Target, an HPr family phosphocarrier protein from Ligaoa zhengdingensis: MKQKSIVLEAPCDIYNSRARDLHYAIQESGGEVFIEKLSSHKSCRGTHLLPILSLGIEKGDQIRLSTSDGHTDLPDLVRVLYQ

Starting binder, a nanobody (VHH): QVQLVESGGGLVQAGDSLRLSCAASGRTISDYATAWFRQAPGKEREFVAAIGGNGEFKYYADSVRGRFTISKDNAKNTVNLRMNSLKSEDTAIYYCAAVVSPPGIINLDDEDYKYWGQGTQVTVSS

The site centered on the target's K4–E9 strand, with K2 and Q3 just before it. Around it lay strand residues Q62 and R64 and helical residues L38, L74, P75, V78, R79 and Y82. The binder's CDR3 paired backbone to backbone with the K4–E9 strand, while CDR2 packed against it.

Numbering is sequential along each chain, not by an antibody scheme, and all mutations are in the binder. Each mutant was compared with the working design, the best so far. All structures and binding effects were computed, not measured, and could be mistaken.

## Mutant 1: P102T, D109S, D112N

In CDR3, P102 had no steady contact, D109 packed on the target's K4 and hydrogen-bonded to its S5 backbone, and D112 grazed K4. The predicted effect on affinity was detrimental. S109 bonded to the target's Q3 and S5 backbone but no longer packed on K4. Removing two acids near a lysine may have hurt, though no mutation was isolated.

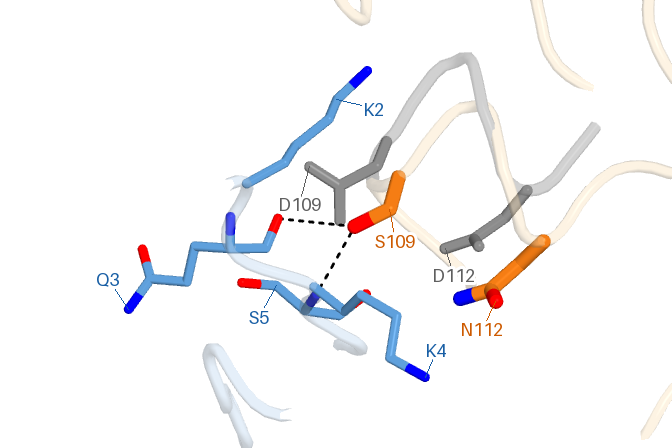
D109S and D112N near the target's K2–S5, with old side chains gray, new ones orange and target residues blue. In every panel, a dashed line is a polar contact in that particular model; the text goes by what most predictions agree on, which may be fewer bonds.

## Mutant 2: D109H, D112Y

The same two aspartates beside the target's K4 became ring-bearing residues. Together, they were predicted to strongly disfavor binding. Y112 packed on the target's K4, I6 and P75, but H109 lost the bond to the S5 backbone, which may have outweighed the added packing.

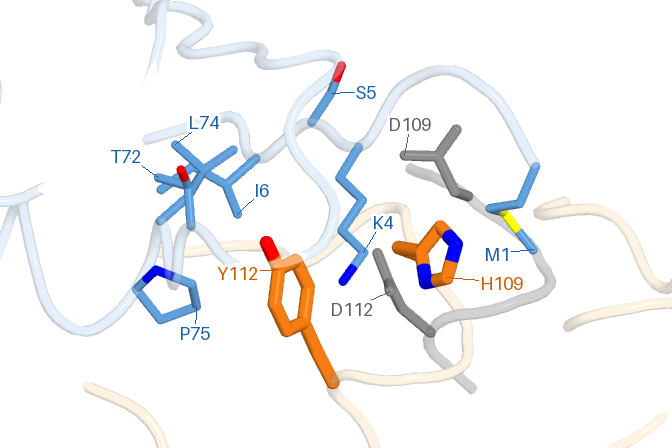
D109H and D112Y near the target's K4, S5, I6 and P75.

## Mutant 3: Y59W, L108F

Y59, in CDR2, packed on the target's V7 and L38 and hydrogen-bonded to R64. L108, in CDR3, paired with the target's S5 backbone and packed on S5 and V7. These mutations appeared to impair modelled binding. W59 kept only V7, and F108 reached I6 but lost the backbone pairing. Both rings may have been too bulky.

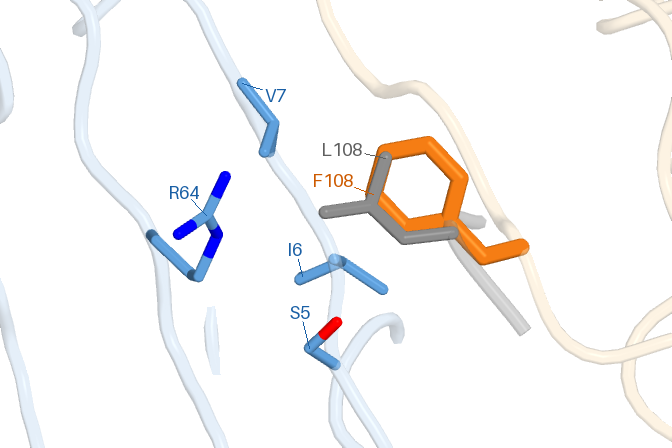
L108F near the target's S5, I6, V7 and R64.

## Mutant 4: Y59R

Here only the tyrosine touching the target's V7, L38 and R64 changed. Y59R seemed to diminish predicted affinity sharply. No reliable complex emerged. Arginine probably suited this spot poorly, removing an aromatic ring and bringing positive charge toward the target's R64.

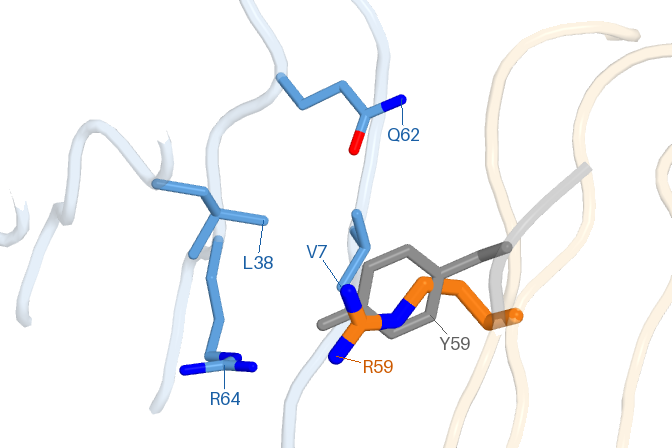
Y59R near the target's V7, L38, Q62 and R64.

## Mutant 5: I105G, D109M

I105, in CDR3, packed on the target's I6, P75 and V78, while D109 held K4 and the S5 backbone. With these mutations, computed binding weakened greatly. G105 only brushed the target, and M109 packed on its K2 instead. Losing either the hydrophobic side chain or the hydrogen bond could have been responsible.

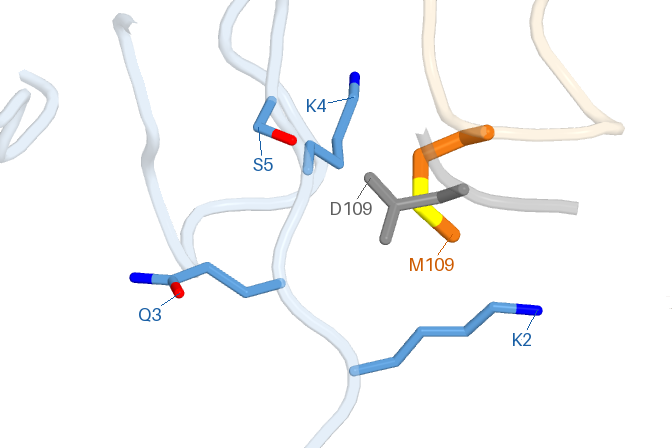
D109M near the target's K2–S5.

## Mutant 6: K58T, L108R, D109S

K58, in CDR2, grazed the target's Q62, while L108 and D109 lay along K4, S5 and V7. This mutant was predicted to be a far worse binder than the working design. Its placement was too uncertain to assign contacts. A charge replacing leucine against the target's V7 was one plausible cause.

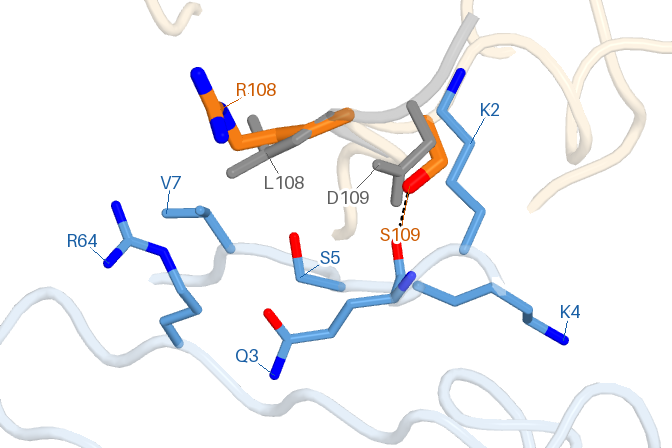
L108R and D109S near the target's K2–S5, V7 and R64.

## Mutant 7: F57Y, Y59F, L108I

F57, in CDR2, packed on the target's V7, L8, E9 and Q62. Y59 bonded to R64, and L108 covered S5 and V7. The expected effect on affinity was detrimental. I108 kept leucine's contacts, but Y57 lost Q62, and F59, lacking a hydroxyl, lost the R64 bond. Either loss may have mattered.

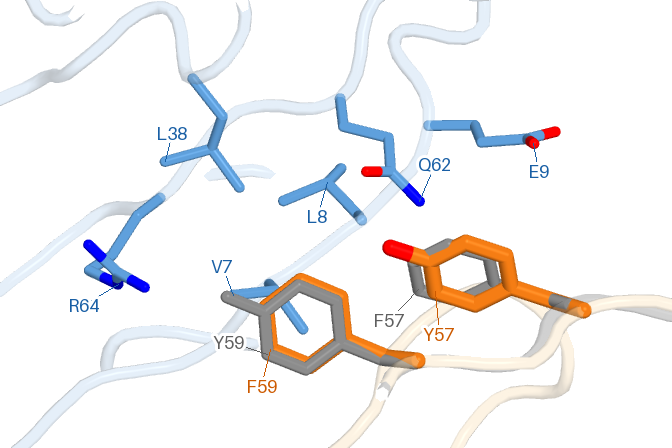
F57Y and Y59F near the target's V7–E9, L38, Q62 and R64.

## Mutant 8: D109N

The aspartate touching the target's K4 and S5 backbone became its amide. On its own, D109N was predicted to favor binding, and it entered the working design. N109 kept both contacts and added a hydrogen bond to the target's Q3 backbone. An amide both donates and accepts hydrogen bonds, which probably suited this stretch. Serine had also reached Q3, but without packing on K4.

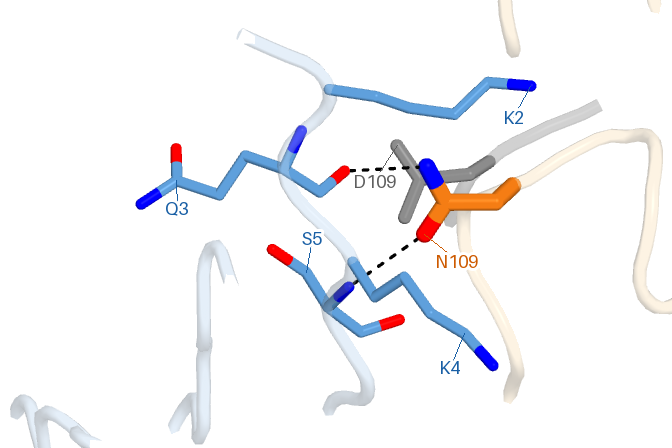
D109N near the target's K2–S5.

## Mutant 9: Y59K, I106T

Y59 packed on the target's V7 and bonded to R64. I106, in CDR3, packed on V7 and paired with its backbone. The mutations appeared to impair modelled binding severely. No dependable pose was found. Both put polar groups beside the target's V7, and lysine may also have repelled R64.

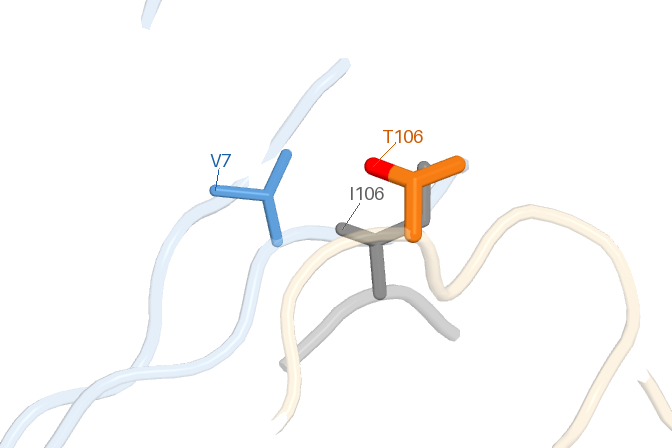
I106T near the target's V7.

## Mutant 10: P102Y, I105V

P102 still lacked a steady partner, and I105 now packed only on the target's I6. The pair seemed to enhance predicted affinity, and both were kept. Y102 packed on the target's R79 and Y82, and V105 on I6, L8 and Y82. The binder's G104 also paired with the target's E9 backbone. Wider helix coverage and longer strand pairing probably helped, though neither mutation was tested alone.

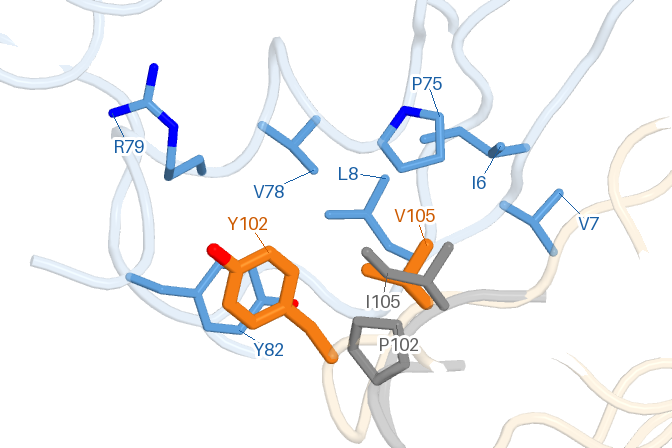
I105V and P102Y near the target's I6, L8, V78, R79 and Y82.

## Mutant 11: E56R

E56, in CDR2, had no lasting target contact. With E56R, computed binding held about steady, and the mutation was not kept. R56 found no partner either, which likely explained why reversing the charge mattered so little.

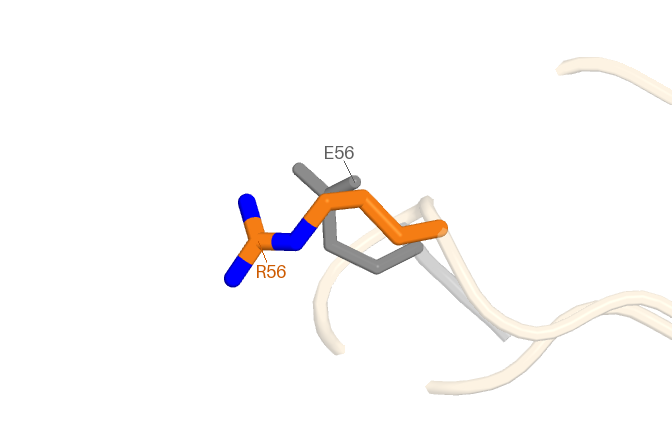
E56R, with no target residue close enough to draw.

## Mutant 12: G104S, N107Y, D112F

In CDR3, G104 paired with the target's E9 backbone, N107 skimmed S5, I6 and P75, and D112 now formed a salt bridge with K4. This mutant was predicted to be a better binder and became the working design.

S104 kept the pairing and added packing and a hydrogen bond to the target's E9. Y107 and F112 both packed on I6 and P75, and F112 on K4 too. The binder's Y102 and V105 gained V78, though V105 left I6. Covering this hydrophobic patch may have repaid the lost salt bridge, but individual contributions were unresolved. The similar packing by Y112 in mutant 2 suggested that H109 had been the liability there.

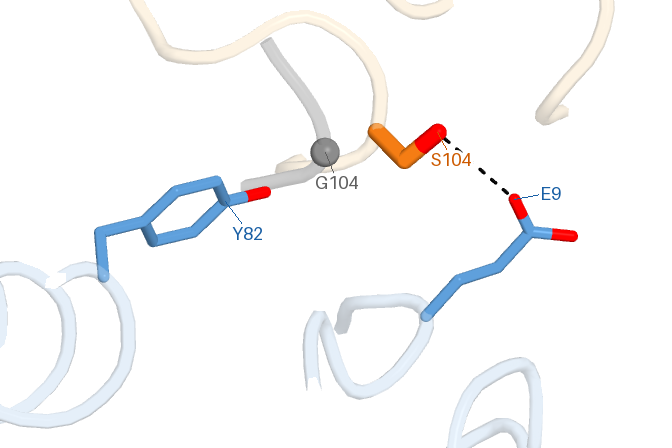
G104S near the target's E9 and Y82.

## Mutant 13: F57L

F57 lay against the target's V7, L8, E9 and Q62. Essentially no effect on affinity was predicted, and phenylalanine stayed. L57 kept all but E9, while the binder's Y107 lost P75. Hydrophobic bulk at 57 apparently sufficed without a ring.

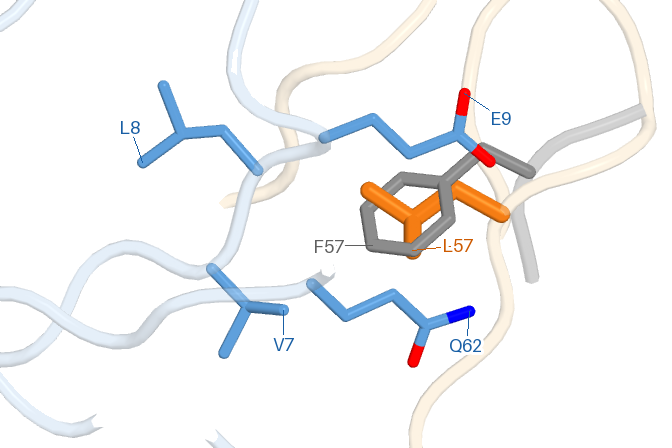
F57L near the target's V7–E9 and Q62.

## Mutant 14: I106R

I106 paired with and packed on the target's V7. By itself, I106R was predicted to strongly disfavor binding. The binder could not be placed reliably. A long, charged side chain probably fit badly in the middle of the paired strand.

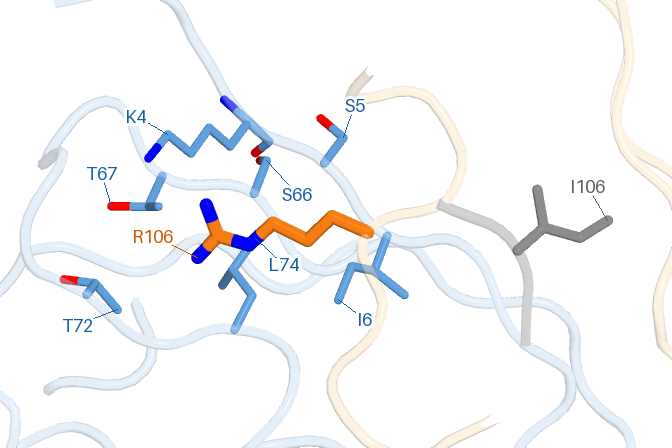
I106R laid onto the working design's pose, near the target's K4–I6, S66, T67, T72 and L74.

## Mutant 15: F57Q, Y102T, Y107W

F57 covered the target's V7–E9 and Q62, Y102 covered V78, R79 and Y82, and Y107 covered I6 and P75. The mutations appeared to impair modelled binding greatly. Q57 hydrogen-bonded to E9 and Q62 but left V7 and L8, T102 kept only Y82, and W107 matched tyrosine's contacts. The new polar bonds apparently could not replace the lost packing.

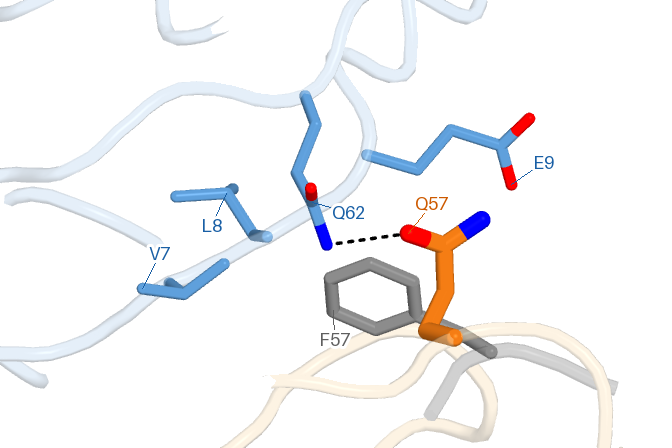
F57Q near the target's V7–E9 and Q62.

## Mutant 16: S104D, L108G

S104 hydrogen-bonded to the target's E9, and L108 packed on S5 and V7. The pair seemed to diminish predicted affinity steeply. Both backbone pairings survived, but D104 set a negative charge beside the target's E9, and G108 lost the packing. Repulsion, lost packing or both were likely responsible.

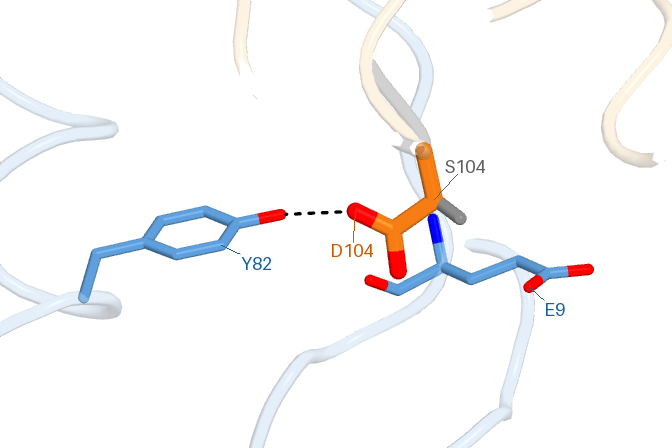
S104D near the target's E9 and Y82.

## Mutant 17: F57S, Y59Q, L108A

F57, Y59 and L108 all packed on the target's V7, and Y59 bonded to R64. With these mutations, computed binding weakened greatly. S57 made only a hydrogen bond to E9, Q59 kept V7 but lost R64, and A108 retained just its backbone pairing. Stripping the hydrophobic cover from V7 was a likely cause.

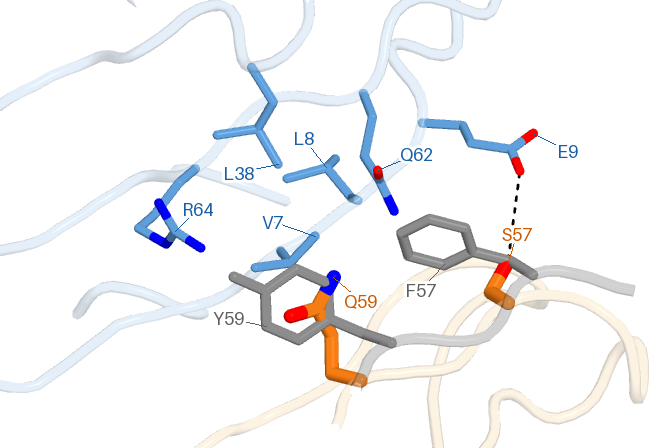
F57S and Y59Q near the target's V7–E9, L38, Q62 and R64.

## What the predictions favored

The best design was mutant 12, carrying P102Y, G104S, I105V, N107Y, D109N and D112F. It was predicted to bind far better than the start, with a confidently modelled interface.

Its sequence: QVQLVESGGGLVQAGDSLRLSCAASGRTISDYATAWFRQAPGKEREFVAAIGGNGEFKYYADSVRGRFTISKDNAKNTVNLRMNSLKSEDTAIYYCAAVVSYPSVIYLNDEFYKYWGQGTQVTVSS

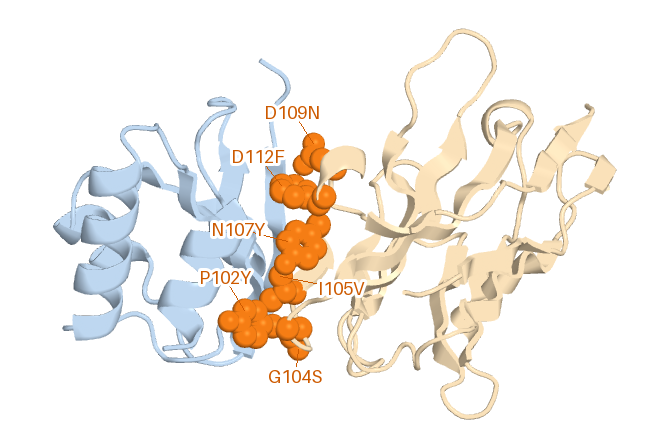
The whole final complex, with the target pale blue, the binder pale orange and side chains differing from the start as orange spheres.

The predictions favored a CDR3 whose residues 104, 106 and 108 paired with the target's E9, V7 and S5 backbone. Around V7, they favored hydrophobic binder side chains: phenylalanine or leucine at 57, isoleucine at 106, leucine at 108, and tyrosine at 59, which also bonded to the target's R64.

On the helical side, the favored combination put aromatics at binder positions 102, 107 and 112 and valine at 105, covering the target's I6, L8, P75, V78, R79 and Y82. Polar residues suited the ends of the strand: the binder's S104 at the target's E9, N109 at the Q3 and S5 backbone, and D110 and E111 in salt bridges with K2 and K4.

The clearest things to avoid were arginines at binder positions 59 and 106. Judging from combined mutations, the predictions also disfavored small or polar replacements around the target's V7, an acid beside its E9, glycine at binder position 105, and side chains at 109 that gave up the backbone hydrogen bonds.